Researcher: A phenylalanine on a strand, with acidic residues nearby, marks this site on a rhodanese domain-containing protein from Rhodobacterales. The binder is a nanobody, numbered sequentially along its chain.

Target: MRSASSLAFRLLAGLGLAATLSMPVSAQEVFITQELPFFEFDNGVEFHVIERNQDTEATIPDAFAKTSRKCPPFCIQPLEVADGVSTLGELELLTFLEEKVQDGSGALIDARVETWYRGGTIPGSINIAFNLFENPDSNPFLVPVLQLFGAVQSSDGTWDFTNAKDLALFCNGPWCGQSPRAIRNLMSVGYPAEKLNYYRGGMQAWLSLGLSVHVPESS

Starting binder: QVQLQESGGGLVAAGGSLRLSCAASGNTFNLLSMGWYRQAPGKERELVASIRAYGKGKYADSVKGRFTISRDNAKNTVYLAMASLKPEDTAVYYCAARARPPGGGTTYSVASFAYWGQGTQVTVSS

Predicted structure:
């Protein structure tokens, strides 16, 4: 990065002459892929830019830096949640944002509790904490969630998912069982497996690659 | 900050072709997606095509298969190749661009097409 370097030389400041400083053009050195310096998408409400941190000395926040956690409850999750559910890496998640979130046919779900979401999330995600999917047979809060996803409930209480959104769900990392549990609960009420996607890497993998974080407006 | 200059409009017979260009100048370092809108007399301005700095173009249904958007980032120029033109394509065509606001950030409102050109007239005679 070269854009701010010239500010430190106010060596002539004592002469009373204000100097105009122009930021130099800096080449982006850390690309997402060789052909993709940064990624942008637009979901009809917000416009997002996803890129990698250009500071190659940056490290992940302390909350994600531990290499080990008690299991249970932070057990390494299987690669696949269930038959028919796709597992996404970061590039496949960008494709999901472009192809599904952008036109409203899909949603990216941050399945963490709100305090994690408020501290930083993947751009374009919405927060629906994993516990809102629990006890699906007796959980009245699941009804408005499924309707938000475009599922239609019949008078006999059954769900039609024909026009329901494709979903991608994530939580804090491959040691986090919350998004796999949410996915299994969605399947238990009939959500088609082929419409469900698991971003296993979660926030830890996202952060470890220096990818952009969105901090929701609140304070 | 960023100025957009369209060129390439004019009068063309139905079935003909035109190529619009839009060159961006000024503080172009933060340019993101660019695109084309059009406005026919008595109608609202509508998106024709847009293209991200890196990525595919997107098209309105009415122009898919006939129009192609492309971009040269080295020249900060976006192009709209229009083929098989119809009288209903007659409109003023506006170039538009998004740019990152000063101070960074990764999320912006959708209404943040911050820069617009003056427009170029395309007239398709029957």
């Amino acid at each position: 990065m070269r854009s701010a370097s010239s500010l430190a030389f106010r060596l002539l400041a004592g002469l009373g002459l204000a100097a105009t400083l122009s930021m130099p053009v800096s080449a982006q050195e850390v690309f997402i892929t060789q052909e993709l310096p940064f990624f942008e998408f637009d979901n009809g409400v917000e416009f997002h830019v996803i890129e990698r941190n250009q500071d190659t000395e940056a490290t992940i926040p302390d909350a994600f830096a531990k290499t080990s956690r008690k299991c249970p409850p932070f057990c390494i999750q299987p690669l696949e949640v269930a038959d028919g559910v796709s597992t996404l890496g970061e590039l496949e998640l960008l494709t999901f944002l472009e192809e599904k979130v952008q036109d409203g046919s899909g949603a990216l779900i941050d399945a963490r509790v709100e305090t994690w979401y408020r501290g930083g999330t993947i751009p374009g995600s919405i927060n629906i904490a994993f516990n809102l999917f629990e006890n699906p047979d007796s959980n009245p809060f699941l009804v408005p969630v499924l309707q938000l996803f475009g599922a239609v409930q019949s008078s006999d209480g059954t769900w039609d998912f024909t026009n329901a959104k494709d979903l991608a769900l994530f939580c804090n990392g491959p040691w986090c069982g919350q998004s796999p549990r949410a996915i299994r609960n969605l399947m238990s009420v009939g959500y088609p497996a082929e419409k469900l996607n698991y971003y296993r890497g979660g926030m830890q993998a996202w952060l470890s690659l220096g990818l952009s974080v969105h901090v929701p407006e609140s304070s | 900050q960023v100025q957009l200059q369209e060129s390439g409009g004019g009068l063309v017979a139905a079935g003909g072709s035109l190529r619009l260009s839009c060159a961006a100048s000024g503080n172009t370092f933060n340019l993101l997606s660019m695109g084309w809108y059009r406005q026919a007399p008595g109608k609202e301005r509508e998106l024709v095509a847009s293209i991200r700095a890196y990525g595919k173009g997107k098209y309105a249904d009415s122009v898919k298969g006939r129009f192609t958007i492309s971009r040269d980032n080295a020249k900060n120029t976006v192009y709209l190749a229009m083929a098989s033109l119809k009288p209903e394509d007659t409109a003023v065509y506006y170039c538009a661009a998004r740019a990152r606001p000063p101070g960074g950030g990764t999320t912006y409102s959708v209404a943040s097409f911050a820069y617009w050109g003056q427009g170029t007239q395309v007239t398709v005679s029957s």

Modeller: That is target F47, touched by binder L32 in CDR1 and by R98 and Y108 in CDR3. None of these binders has been made or tested, so every structure and binding effect is a prediction.

Researcher: Round one starts with binder L32 on target F38, F47 and V49, and R52 in CDR2 bonding to target E40 and E98. In CDR3, T107 hydrogen-bonds to target H48 and H214, and S109 grazes V45 and F47. Is binding better after L32K, R52H, T107V and S109G, or not?

Modeller: It's predicted to be far worse, so the start remains the working design. The pose shifts, losing the E98 salt bridge, both histidine bonds and binder Y108's hold on target F47. These losses may contribute, but no single mutation can be blamed.

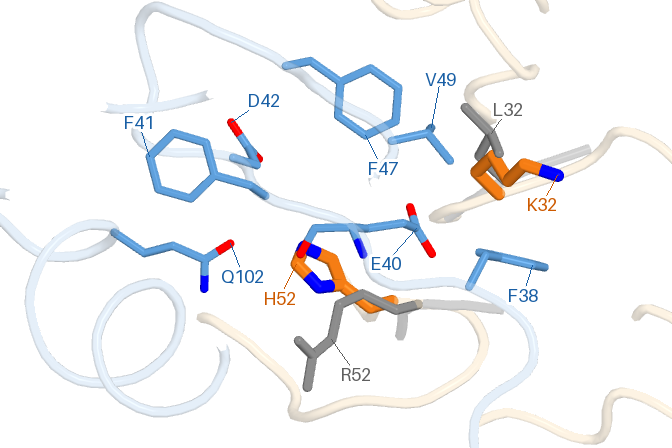
L32K and R52H near target F38, E40 and F47, with old side chains gray, new ones orange and target residues blue. Only one of the repeated predictions is pictured each time, with dashes for its possible hydrogen bonds; the discussion ignores those that don't recur across predictions.

Researcher: Round two combines L32Y, Y108M, S109R and V110P. Binder Y108 and V110 pair backbones with target F47 and V45, respectively. Worth it?

Modeller: Probably not; binding is predicted to fall sharply, and no reliable pose emerges. Proline lacks a backbone NH and could disrupt that pairing, though its effect isn't isolated.

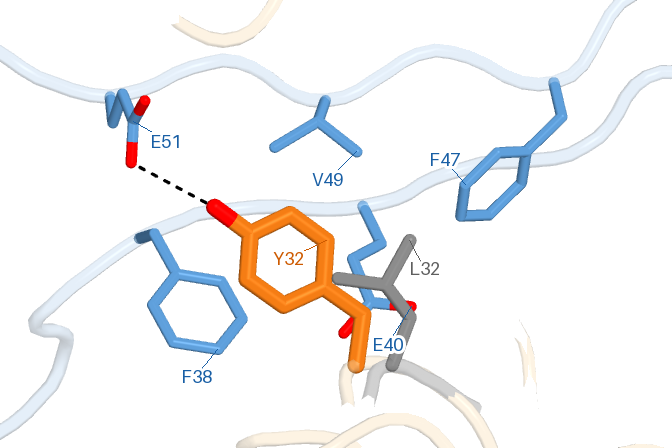
L32Y near target F38, F47 and V49.

Researcher: Binder L31 skims target F38, while Y108 rests on F47. Could you check whether L31S with Y108H gives the target a stronger partner than the working design?

Modeller: No, an equivalent one by prediction, so neither is kept. In a shifted pose, H108 scarcely reaches the target and L32 loses packing, while S31 and R100 settle against target F38. Gains and losses may cancel.

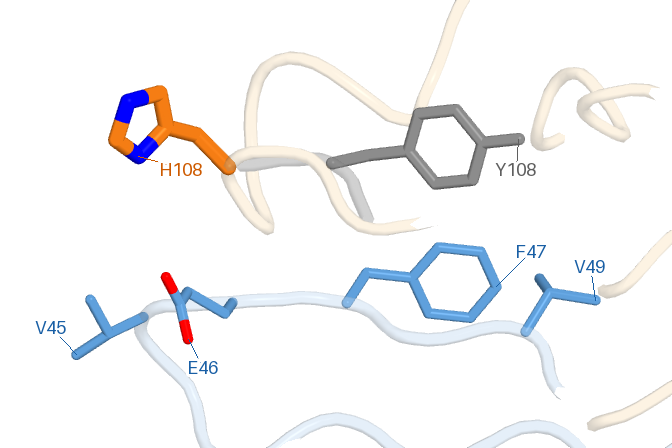
Y108H near target V45, E46 and F47.

Researcher: Binder T107 lies against target E46, H48 and H214. Does T107I weaken or strengthen binding?

Modeller: Neither; predicted binding is steady, and threonine stays. Isoleucine only brushes target V49, and its neighbours lose backbone bonds to V49 and F47. The contacts don't explain why this costs so little.

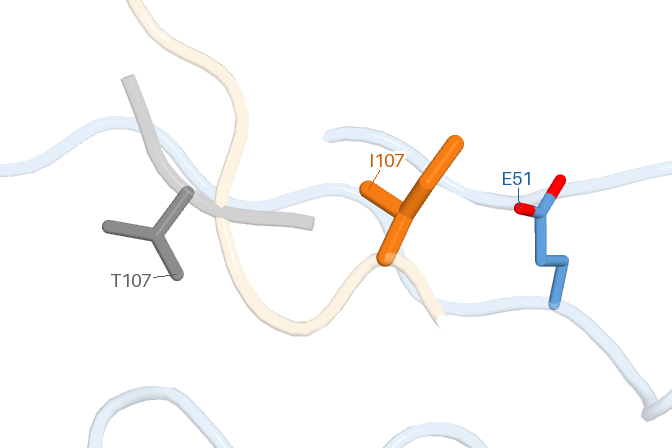
T107I near target E51, with the old binder laid onto the new pose.

Researcher: Round five changes only Y108, which packs and pairs with target F47. Does Y108K strengthen or weaken the complex?

Modeller: It strengthens the modelled complex and joins the working design. Lysine itself makes little contact, but CDR3 slips along the target strand: binder G105 now pairs with target V49, and T106 meets E46. The gain may come from that rearrangement.

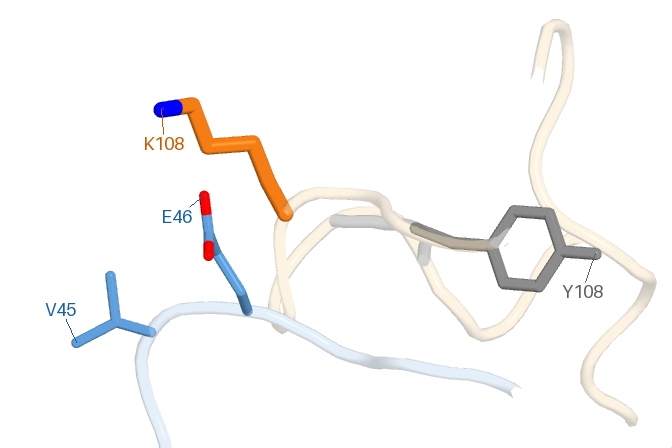
Y108K near target V45 and E46, with the old binder laid onto the new pose.

Researcher: Binder S109 now hydrogen-bonds to target D42 and the backbone of V45 and E46. Is the S109M variant worth pursuing for binding?

Modeller: No, it's predicted to bind worse and is dropped. Methionine packs there and keeps the backbone pairing with V45, but loses serine's other hydrogen bonds, which seem to matter in this setting.

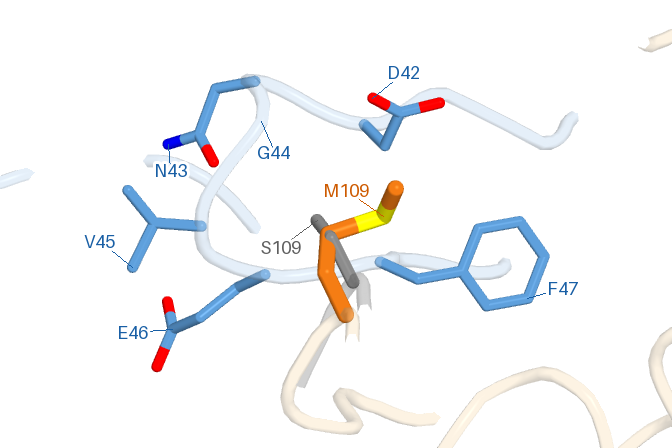
S109M near target D42, V45 and E46.

Researcher: Binder T106 touches target E46 and hydrogen-bonds to H48 and H214. Is binding better after T106S, or not?

Modeller: Not better; the prediction is unchanged, as is the working design. Serine keeps both hydrogen bonds, suggesting that threonine's methyl group is dispensable.

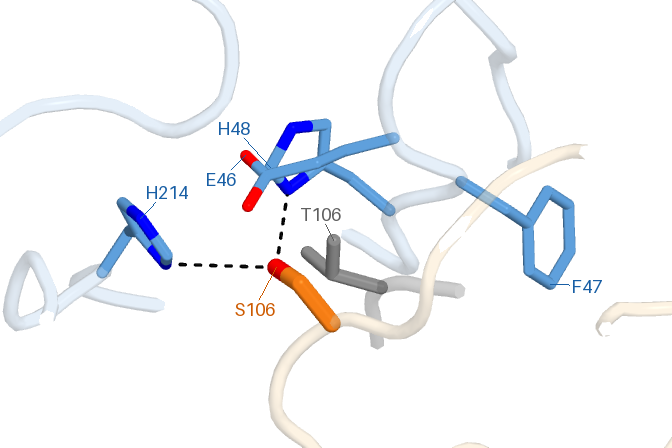
T106S near target E46, H48 and H214.

Researcher: Round eight brings F29A, R52N, G103S and G105E. Binder F29 touches target S26, R52 holds E40 and E98, G103 has no lasting contact, and G105 pairs with V49. Worth it?

Modeller: Probably not; a large drop in binding is predicted, and none is kept. A29, N52 and S103 only graze the target, and E105 loses the pairing. Losing anchors at 52 and 105 together is a plausible cause.

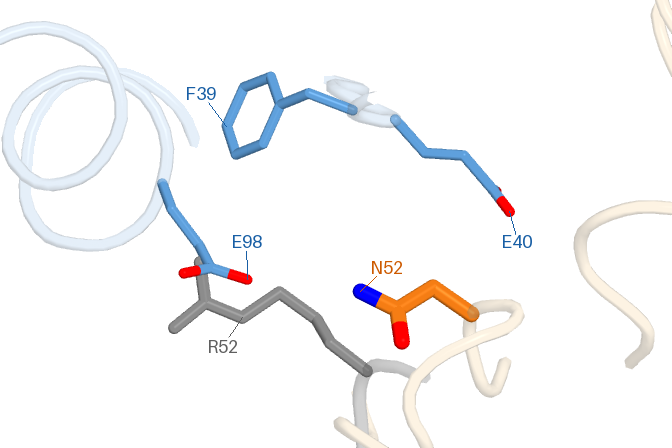
R52N near target F39, E40 and E98.

Researcher: Next come R52F, T106S, S109M and F113L. Binder R52, T106 and S109 make the polar contacts already described, and F113 has no stable partner. Does this set give the target a stronger partner than the working design?

Modeller: Yes, a stronger one is predicted, and all four carry forward. F52 trades the E98 salt bridge for packing against target E40, F41 and F47. M109 also reaches F47, and binder K58 replaces R98 in bridging to target D42. Alone, T106S is neutral and S109M unfavorable, so the aromatic packing may help, but F113L or the combination could also be responsible.

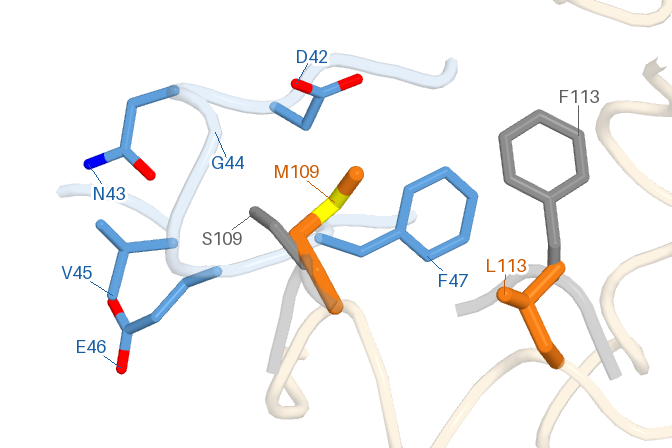
S109M and F113L with target D42, V45 and F47.

Researcher: Binder L32 sits against target F38, E40 and F47, and Y54 against P37 and F38. Does L32F with Y54M weaken or strengthen binding?

Modeller: It weakens predicted binding, so both are dropped. F32 adds target V49, but M54 loses F38. The lost aromatic contact may outweigh the gain, though the mutations aren't separated.

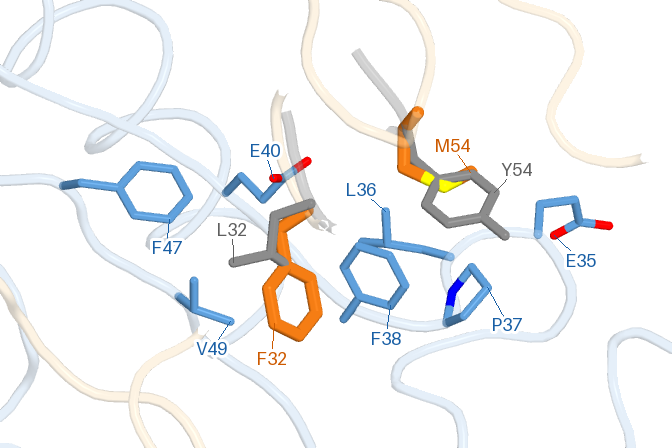
L32F and Y54M near target P37, F38 and V49.

Researcher: Binder K56 has no persistent contact, and G105 pairs with target V49. Does K56E with G105F strengthen or weaken the complex?

Modeller: It weakens the modelled complex, and neither stays. The pose shifts, and F105 lies against target E51 and S212 without the V49 bond. Bulk may disturb the pairing, and added negative charge may suit this acidic site poorly.

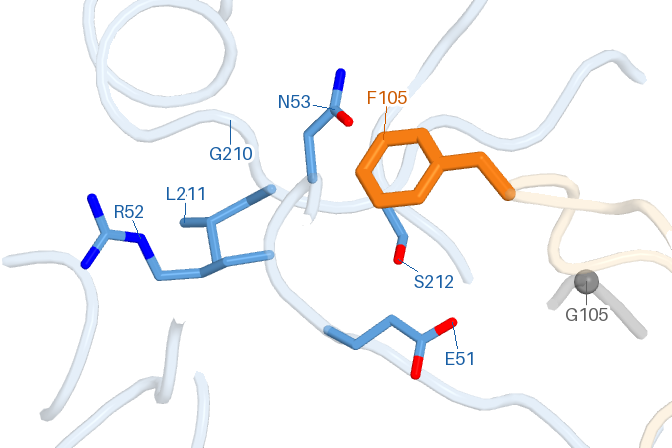
G105F near target E51 and S212, with the old binder laid onto the new pose.

Researcher: Binder A111 has no regular contact with the target. Is A111G worth pursuing?

Modeller: Not for binding; it's predicted to be unchanged, so alanine stays. Glycine also lacks a steady partner, which probably explains the tolerance, although binder F52 exchanges target F47 for Q102.

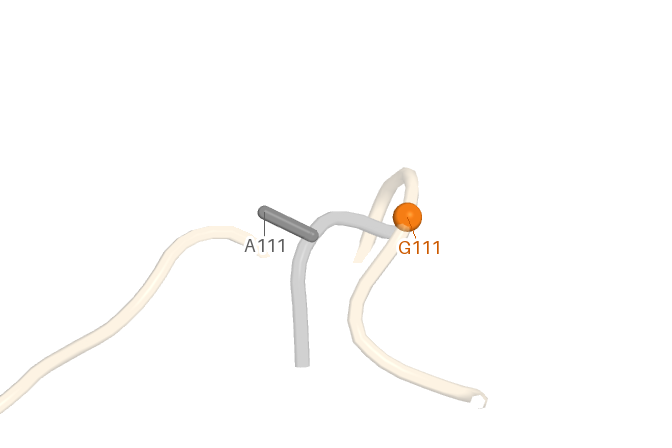
A111G, with no target residue close enough to draw.

Researcher: Binder S33 hydrogen-bonds to target E40, Y54 covers P37 and F38, and G105 and T107 pair with V49 and F47. Is binding better after S33N, Y54S, G105L and T107Q, or not?

Modeller: It's predicted to be much worse, and the set is discarded. There is no dependable pose to interpret; disturbing several anchors at once may be too much.

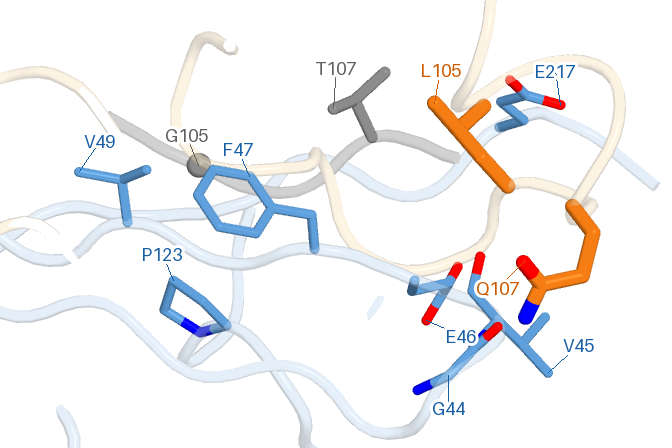
G105L and T107Q near target F47 and V49, with the variant laid onto the earlier design's pose.

Researcher: Binder K108 only skims target V45 and E46, and A111 still has no partner. Is K108Y with A111G worth it?

Modeller: Probably, yes. A gain in binding is predicted, and both enter the working design. The restored tyrosine packs and pairs with target F47 again. Since A111G alone is neutral, tyrosine probably drives the gain. Lysine's advantage in round five suggests that the preference here depends on the surrounding binder residues.

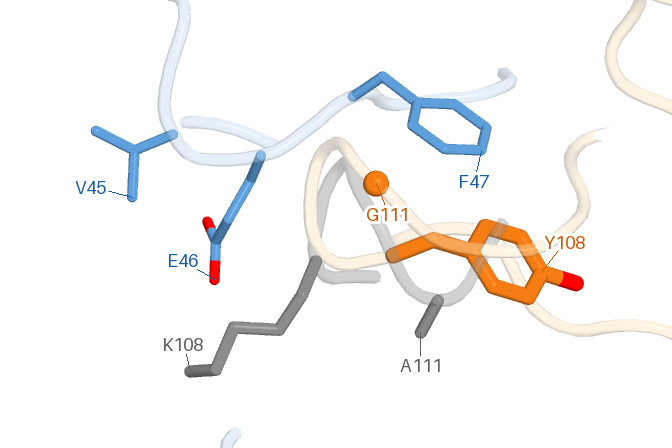
K108Y and A111G with target V45, E46 and F47.

Researcher: Binder L31 brushes target F38, F52 touches E40, F41, D42 and Q102, and Y108 and V110 pair with F47 and V45. Could you check whether L31M, F52W, Y108L and V110I give the target a stronger partner?

Modeller: No, a far weaker one is predicted. W52 still packs, but the pose shifts, L108 and I110 lose their pairing, and binder R98 loses its salt bridge to target D42. A loosened CDR3 is the likely cause, though no one mutation is isolated.

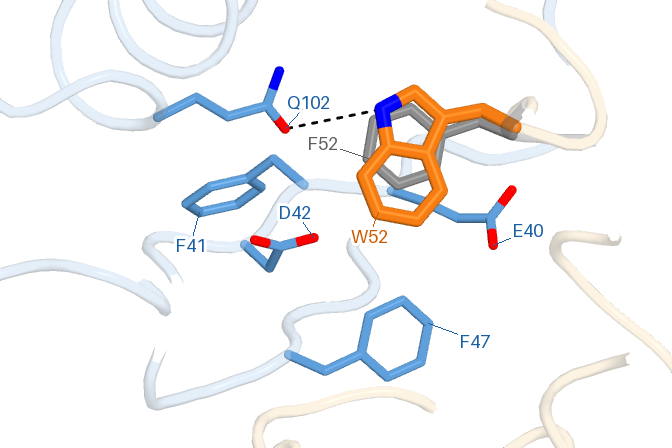
F52W near target E40, F41, D42 and F47.

Researcher: Which design is best overall?

Modeller: The one from round fourteen, predicted to bind far better than the start. It carries R52F, T106S, S109M, A111G and F113L, with Y108 restored, and its interface is modelled with confidence.

Final binder: QVQLQESGGGLVAAGGSLRLSCAASGNTFNLLSMGWYRQAPGKERELVASIFAYGKGKYADSVKGRFTISRDNAKNTVYLAMASLKPEDTAVYYCAARARPPGGGSTYMVGSLAYWGQGTQVTVSS

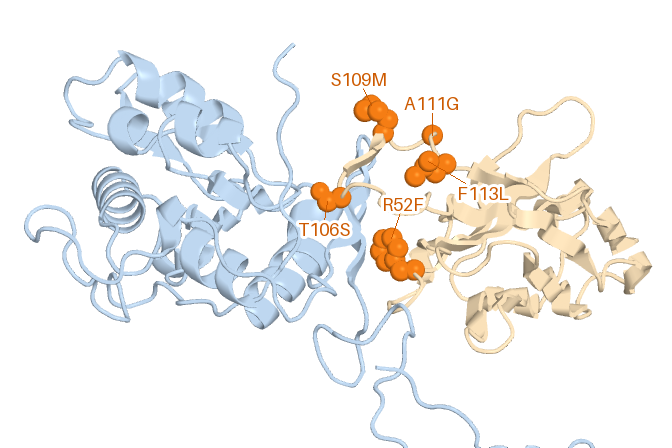
The whole final complex, with the target pale blue, the binder pale orange and side chains that differ from the start as orange spheres.

Researcher: What does this target want from a binder?

Modeller: The predictions favor a CDR3 that pairs backbones with target V45, F47 and V49, here through binder V110, Y108 and S106. Small hydroxyl side chains at 106 and 107 suit the region around target H48 and H214, although isoleucine is tolerated at 107. Tyrosine at 108 and methionine at 109 appear to depend on context.

They also favor hydrophobic packing from binder L32, A53 and Y54 around target F38, from F52 against E40 and F41, and from L113 against F47. Binder S33 hydrogen-bonds to target E40, while the positive charges of R98 and R100 meet D42 and E51.

They disfavor combinations that put larger residues at binder 105, remove the ring at 54 or replace V110. Each of those warnings comes from grouped mutations, so the individual costs remain uncertain.